Engineer: The target is the FUZ/MON1/HPS1 first Longin domain-containing protein from Archaea, possibly one domain of it. The binder is a 63-residue minibinder.
Target sequence: MAKLIQDIWIMADSGIVLFHRVFSQQIDAQLFGGLMTALSVFAEQLSKGGLTNFELSDKRFSVIKRNDLLFIANSSKNQKPKKVAQELDVITERFFELYNDDFMAHFNGNIKQFEAFEREIENSLEETKRKFQKAFW
Starting binder sequence: SQKIMLEWTIDLIKNIKKYIKYLEKKIDDADDKDSEEVKELRESIRKLEGALEILYAIKKALQ

Co-folded model of the target and the binder:
Amino acid sequence: MAKLIQDIWIMADSGIVLFHRVFSQQIDAQLFGGLMTALSVFAEQLSKGGLTNFELSDKRFSVIKRNDLLFIANSSKNQKPKKVAQELDVITERFFELYNDDFMAHFNGNIKQFEAFEREIENSLEETKRKFQKAFW
Amino acid sequence: SQKIMLEWTIDLIKNIKKYIKYLEKKIDDADDKDSEEVKELRESIRKLEGALEILYAIKKALQ
């Protein structure tokens, strides 16, 4: 099944990228870091204004700010925004189920703790699809 | 890869400049220029201008 959400970033208010899943080719790390810093600033300010997406090139970037974290994802501009937002909501809810308030309050800066989240994204999307199918049978 | 990064940088600059203009209009339309709301808008603009400085440096490096 083709994925609606292509790239995902989860960022702390400190500017640290806690987790990302990016399918892009390897690029200069300093330039990528700078671009992500600017992206996170824009996404945060846009979210404060009640806006939840913007477009870069042929991609739509969707933003959720929750519990002082930014969840940013991109998708093709041809995808339905509501479906993309639903998937991002599922991912966001799953993140806080695994890394709850107590975990985040005691987070020691070791971002390797989030590496397992990739598998959890796939599990959560598949589980949600199964529950939806059950509800209509 | 380097081409898509340049495209994203250029488009992000355009988006941020457009949003700054929007915020400036909100400030211009405000009844009380000293309100906490206007203070927040000015802070947002300052942060966005900082992001633009970063993006212009990236654009120069990619060209």
Where does the binder sit?

Analyst: Two binder helices cover a largely greasy surface. In helix 1, Trp8 packs on target Trp9, Leu56 and Phe61, while Leu12, Asn15, Ile16 and Tyr19 gather around target Phe42. Glu7 and Asp11 hydrogen bond at target Ser57. In helix 2, Ala51, Ile54, Leu55, Ile58, Ala61 and Leu62 follow the target helix from Val41 back to Leu31, and Ser44 hydrogen bonds to Gln45. Every structure and every binding result here is calculated; none comes from an experiment. Each variant is compared with the working design, which changes only when a variant is predicted to be better.

Engineer: Start in helix 1, with aspartate 11 to leucine. What happens?

Analyst: Predicted affinity is lower, so the aspartate stays. Asp11 packs on target Leu56, and its side chain hydrogen bonds to the backbone of Ser57. Leu11 keeps no steady contact with the target. The likely reason is that leucine cannot replace that hydrogen bond.

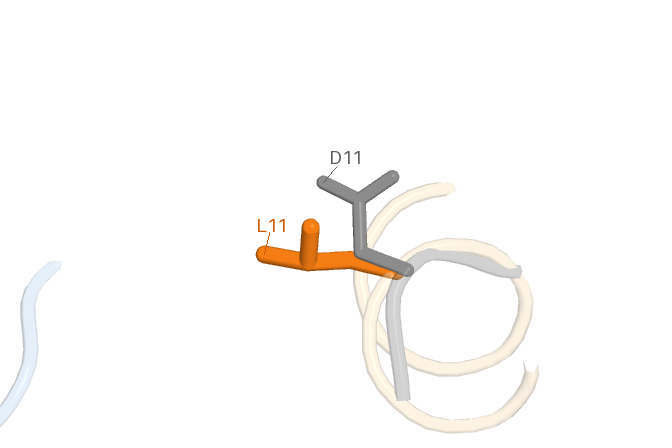
Aspartate 11 to leucine, with the old side chain in gray and the new one in orange, the old binder being laid onto the new pose; no target residue is close enough to be drawn. Only one of the repeated predictions is pictured each time, with dashes for its possible hydrogen bonds; the discussion ignores those that don't recur across predictions.

Engineer: Now helix 2: leucine 48 to phenylalanine. Does the larger ring help?

Analyst: The variant is expected to be a weaker binder, and Leu48 is kept. Both side chains pack on target Phe42 and Gln45, but with Phe48 in place, the binder's Tyr19 loses its own contacts with those two residues. Perhaps the bulkier ring competes with Tyr19 for the same surface.

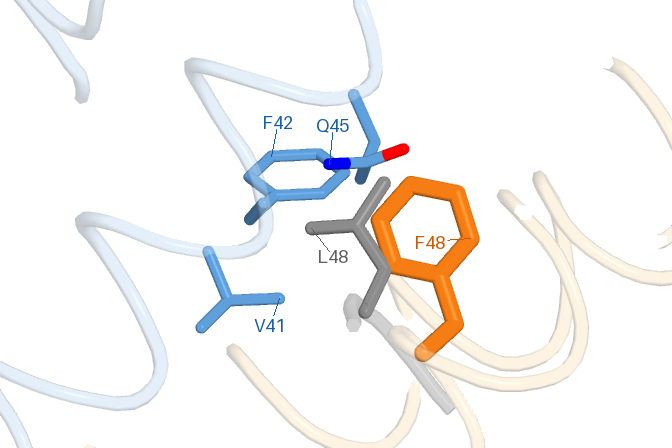
Leucine 48 to phenylalanine, with target residues Val41, Phe42 and Gln45.

Engineer: Next, three substitutions together: isoleucine 16 to glutamine in helix 1, then serine 44 to leucine and alanine 61 to aspartate in helix 2.

Analyst: The predicted effect is strongly negative, and none is carried forward. In the working design, Ile16 packs on target Phe42, Ser44 hydrogen bonds to Gln45 and Ala61 packs on Leu31. The variant's modelled pose is too uncertain to show what replaces those contacts. Putting polar or charged groups where greasy ones sat is a plausible problem, but the three effects cannot be separated.

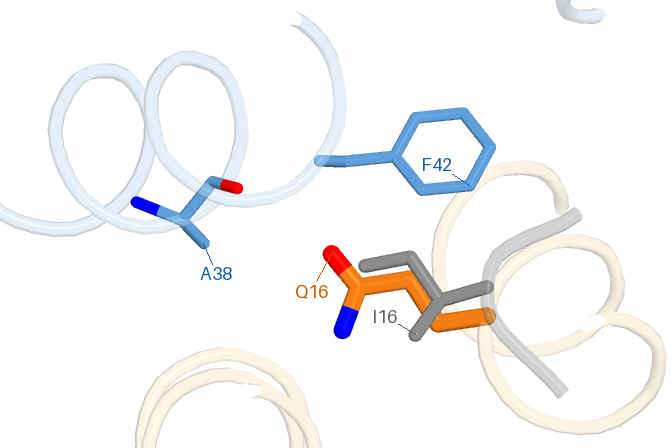
Isoleucine 16 to glutamine, with target residues Ala38 and Phe42.

Engineer: What about alanine 51 to glycine, in the middle of helix 2?

Analyst: Predicted affinity is essentially unchanged, so the working design keeps Ala51. The alanine packs on target Ala38 and Val41; glycine, with no side chain to offer, only grazes Ala38. That methyl group seems to contribute little by itself.

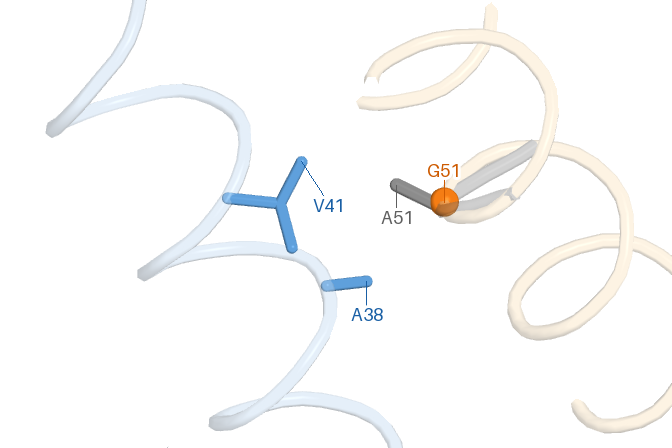
Alanine 51 to glycine, with target residues Ala38 and Val41.

Engineer: And the same trade near the end of helix 2, alanine 61 to glycine?

Analyst: This one comes out ahead in the prediction, and Gly61 joins the working design. Ala61 packs on target Leu31, whereas Gly61 has no steady contact. The binder's Ile58 now packs on Leu31 instead. The smaller residue may give Ile58 room to do so.

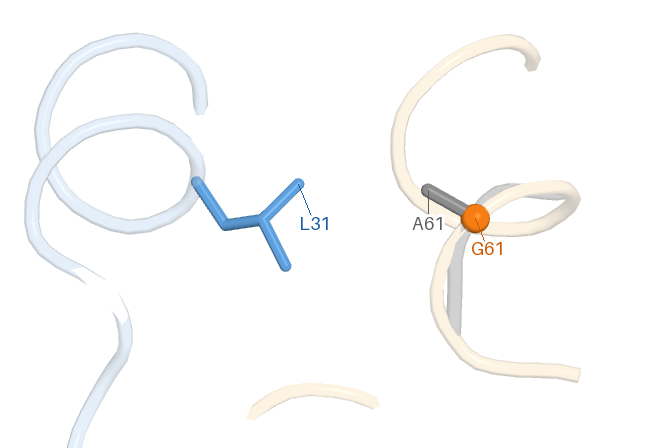
Alanine 61 to glycine, with target residue Leu31.

Engineer: Take serine 1 to tyrosine in the leading loop, with leucine 48 to threonine and leucine 55 to tyrosine in helix 2.

Analyst: It scores far below the working design in the prediction, and all three are dropped. Ser1 hardly meets target Ile27, but Leu48 packs on Phe42 and Gln45, and Leu55 packs on Ala38. No dependable pose emerges for the variant, so the contacts cannot say which substitution does the harm. A large tyrosine in place of Leu55 could be hard to fit.

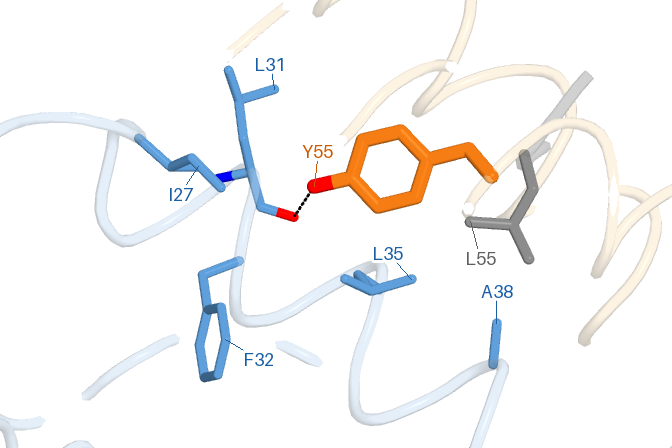
Leucine 55 to tyrosine, with target residues Ile27, Leu31, Phe32, Leu35 and Ala38.

Engineer: Another trio: aspartate 11 to asparagine, isoleucine 16 to glutamate and alanine 51 to serine.

Analyst: The variant is expected to be a much weaker binder, and the working design stands. Asn11 loses the contacts Asp11 makes with target Leu56 and the Ser57 backbone. Glu16 still packs on Phe42, as Ile16 does. Ser51 keeps Val41 and hydrogen bonds to the backbone of Ala38. Losing the Asp11 hydrogen bond probably contributes, though its share is unknown.

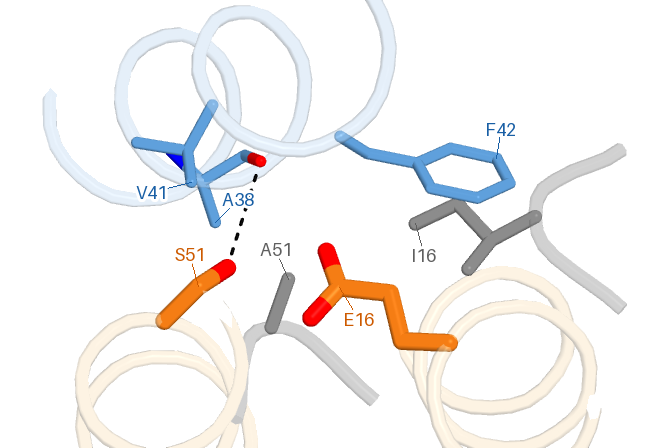
Alanine 51 to serine and isoleucine 16 to glutamate, with target residues Ala38, Val41 and Phe42.

Engineer: Then serine 1 to asparagine, leucine 48 to glutamine and isoleucine 58 to phenylalanine?

Analyst: Predicted affinity is much lower, and nothing is kept. Some new contacts look attractive: Asn1 packs on target Gln26, and Gln48 hydrogen bonds to the backbone of Val41 while still touching Phe42. But Phe58 loses Gly34, which Ile58 reaches along with Leu31 and Leu35, and the binder's Leu62 loses Leu31. Phenylalanine may be too bulky beside Gly34, though the combination hides each part's weight.

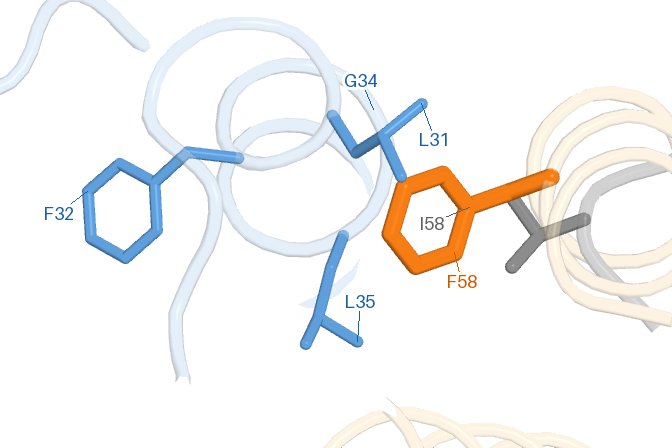
Isoleucine 58 to phenylalanine, with target residues Leu31, Phe32, Gly34 and Leu35.

Engineer: Methionine 5 to phenylalanine and lysine 17 to glutamate in helix 1, with isoleucine 58 to valine in helix 2.

Analyst: There is no real change in predicted affinity, so the working design stays put. Met5 packs on target Ile27, Leu31 and Leu35; Phe5 swaps Leu31 for Phe32. Position 17 has no steady contact either way. Val58 retains only Gly34, while Leu62 gains Ile27. An aromatic ring at position 5 appears compatible with this greasy patch.

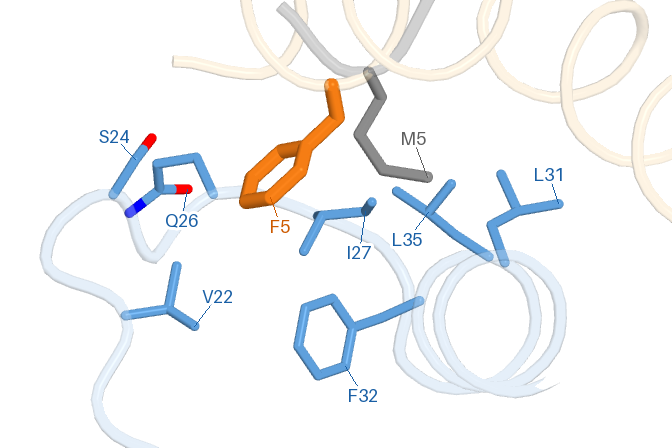
Methionine 5 to phenylalanine, with target residues Val22, Ser24, Gln26, Ile27, Leu31, Phe32 and Leu35.

Engineer: What if the same region takes methionine 5 to glutamine, isoleucine 58 to lysine and leucine 62 to isoleucine?

Analyst: The predicted effect is heavily negative, so all three are left out. Met5, Ile58 and Leu62 all pack on target Leu31 in the working design, and the first two also reach Leu35. The variant gives no trustworthy pose. Polar glutamine and charged lysine plausibly suit this greasy surface poorly, but neither is tested alone.

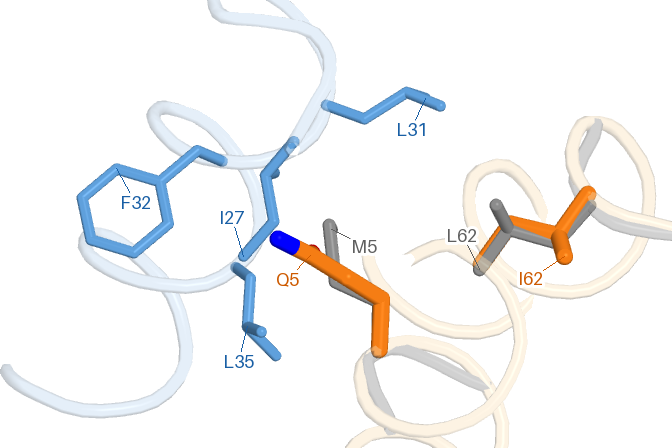
Methionine 5 to glutamine and leucine 62 to isoleucine, with the variant laid onto the earlier design's pose and target residues Ile27, Leu31, Phe32 and Leu35.

Engineer: Back to a single substitution: aspartate 11 to tyrosine.

Analyst: It falls far behind in the prediction, and Asp11 remains. The aspartate's packing on target Leu56 and its hydrogen bond to the Ser57 backbone have no visible replacement, because the variant's pose is unreliable. Losing that hydrogen bond would again fit the result.

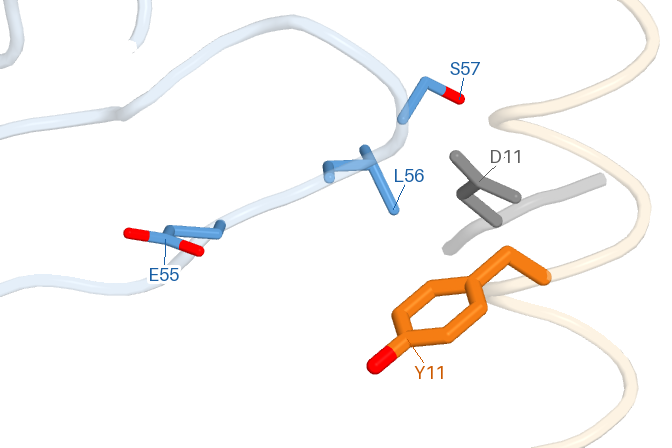
Aspartate 11 to tyrosine, with target residues Glu55, Leu56 and Ser57.

Engineer: Now methionine 5 to tyrosine, asparagine 15 to leucine and isoleucine 54 to glutamate, all at once.

Analyst: The variant is expected to be a stronger binder, and all three enter the working design. Tyr5 packs on target Ile27, Phe32 and Leu35, and its side chain hydrogen bonds to the backbone of Ser24. Leu15 gives up Asn15's hydrogen bond to the Glu55 backbone but packs on Phe54 as well as Phe42. Glu54 still packs on Gly34. Tyrosine's mix of ring and hydroxyl probably suits position 5, though the gain belongs to the trio.

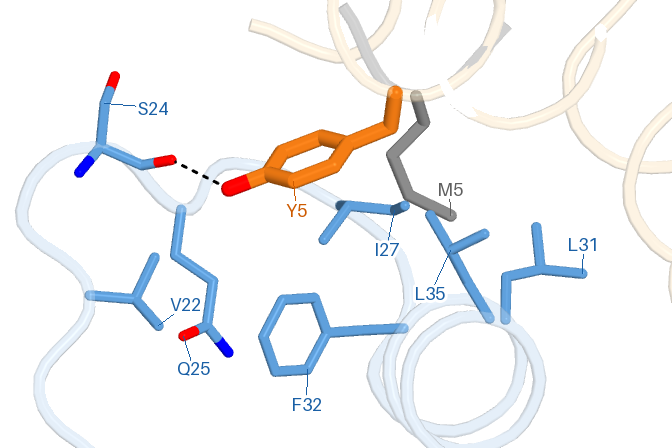
Methionine 5 to tyrosine, with target residues Val22, Ser24, Gln25, Ile27, Leu31, Phe32 and Leu35.

Engineer: Does isoleucine 58 to valine do anything on its own?

Analyst: Predicted binding is about level, so Ile58 stays for now. Both side chains pack on target Gly34 and Leu35. Valine is slightly smaller but equally greasy, which may be why little changes.

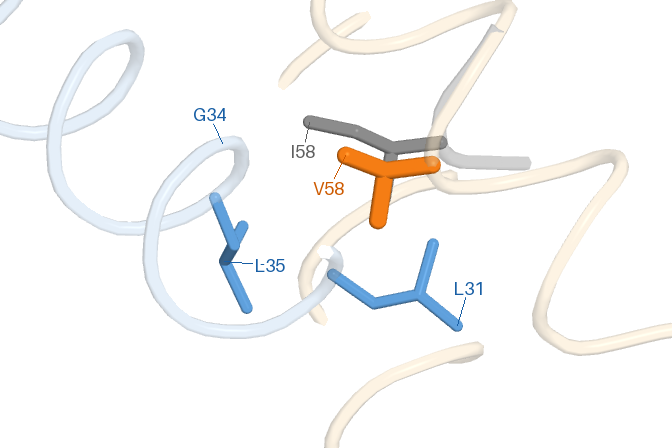
Isoleucine 58 to valine, with target residues Leu31, Gly34 and Leu35.

Engineer: Combine that valine with two helix 1 substitutions, tyrosine 19 to phenylalanine and leucine 23 to tyrosine.

Analyst: This variant scores above the working design in the prediction and replaces it, with all three substitutions. Phe19 packs on target Phe42, Gln45 and Leu46, just as Tyr19 does. Leu23 has no steady contact, but Tyr23 hydrogen bonds to Gln45. Val58 now reaches Leu31 as well as Gly34 and Leu35. Since valine alone is neutral, the helix 1 pair is the likelier source of the gain, but the two are not separated.

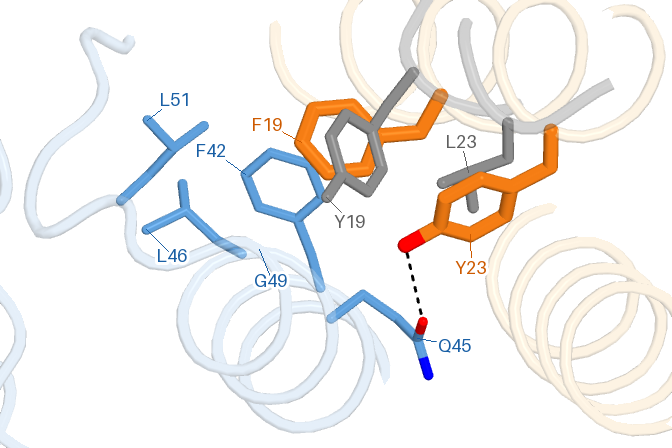
Tyrosine 19 to phenylalanine and leucine 23 to tyrosine, with target residues Phe42, Gln45, Leu46, Gly49 and Leu51.

Engineer: Next, tryptophan 8 to phenylalanine, phenylalanine 19 to isoleucine and lysine 47 to histidine.

Analyst: Predicted affinity is far lower, and the working design is unchanged. Phe8 keeps target Trp9 and Phe61 but loses Leu56, picking up Leu35, Ile72 and Asn74. Ile19 loses Phe42 and Gln45, while His47 packs on Gln45. The hydrogen bonds from Glu7 and Asp11 at Ser57 also disappear. Smaller side chains at 8 and 19 may fill the surface less well, but blame cannot be divided.

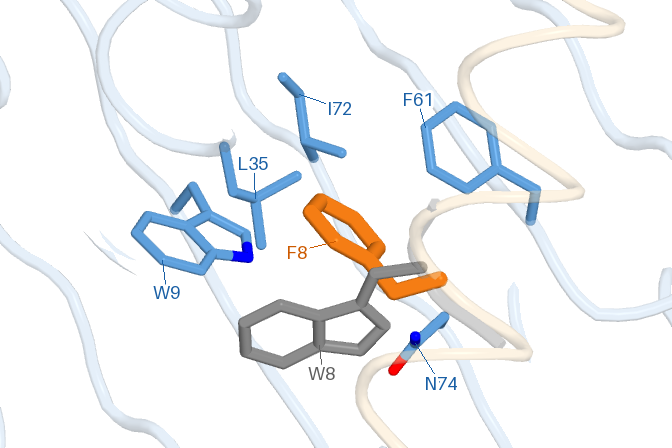
Tryptophan 8 to phenylalanine, with the old binder laid onto the new pose and target residues Trp9, Leu35, Phe61, Ile72 and Asn74.

Engineer: Try aspartate 11 to tyrosine again, now in this changed background.

Analyst: It is again expected to be a much weaker binder, and Asp11 is retained. This time the pose is readable: Tyr11 packs on target Phe54 and Leu56, but the hydrogen bond to the Ser57 backbone is gone. The added packing apparently does not compensate for it.

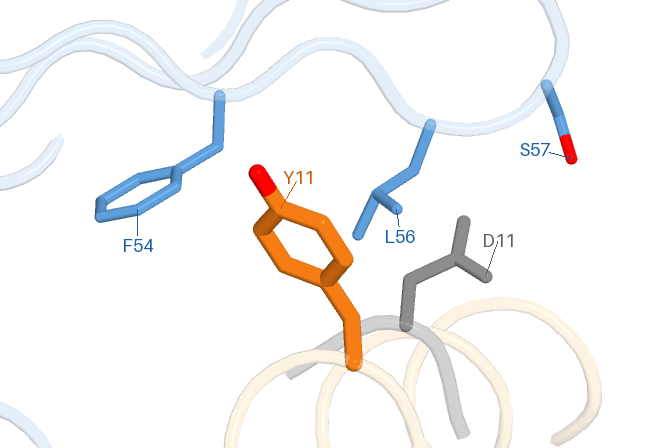
Aspartate 11 to tyrosine, with target residues Phe54, Leu56 and Ser57.

Engineer: And isoleucine 16 to valine?

Analyst: The prediction shows no meaningful difference, and Ile16 stays. Either side chain packs on target Phe42, so a slightly smaller greasy residue seems to serve as well.

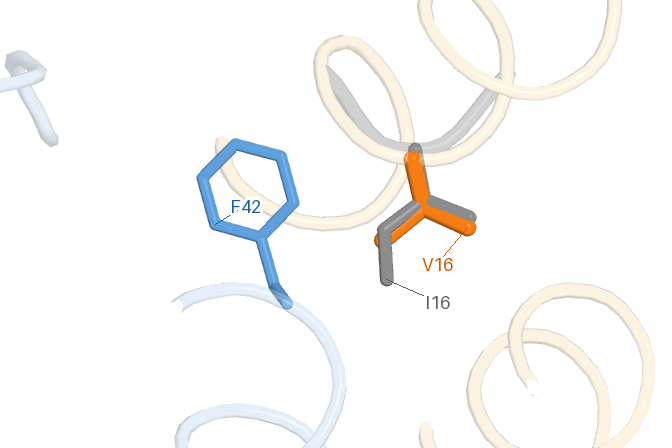
Isoleucine 16 to valine, with target residue Phe42.

Engineer: Which design finishes as the best, and what should a reader take from it?

Analyst: The best is the working design with Tyr5, Leu15, Phe19, Tyr23, Glu54, Val58 and Gly61, and its predicted affinity is far higher than the starting binder's.
Final binder sequence: SQKIYLEWTIDLIKLIKKFIKYYEKKIDDADDKDSEEVKELRESIRKLEGALEELYAVKKGLQ

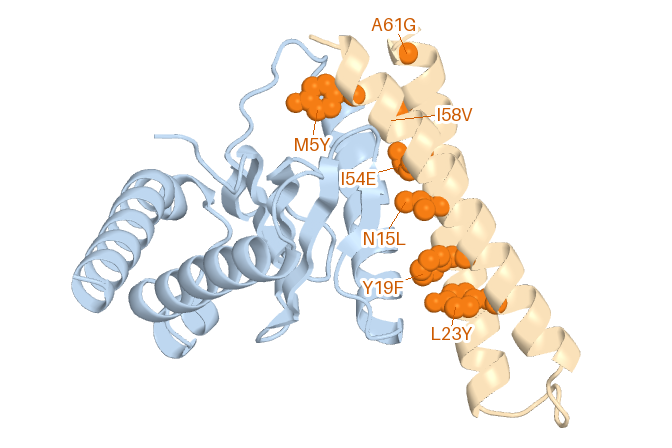
The whole final complex, with the target in pale blue, the binder in pale orange and the side chains that differ from the start as orange spheres.

Analyst: The predictions favor a greasy two-helix face with a few well-placed polar groups. The clearest lesson is Asp11: leucine and tyrosine each lower predicted affinity on their own, so its hydrogen bond to the target's Ser57 backbone looks worth protecting. Position 16 accepts isoleucine or valine against Phe42, and position 58 accepts isoleucine or valine near Gly34 and Leu35; polar, charged or bulky replacements there appear only in losing combinations. Leucine suits position 48 better than phenylalanine does. Glycine is favored at 61 and tolerated at 51. Tyr5, Leu15, Phe19 and Tyr23 arrive in winning groups, so their individual value is less certain, as is the case for keeping Trp8 and Leu55. What to avoid is trading away the Asp11 hydrogen bond for extra packing, or crowding the helix 2 face with large rings.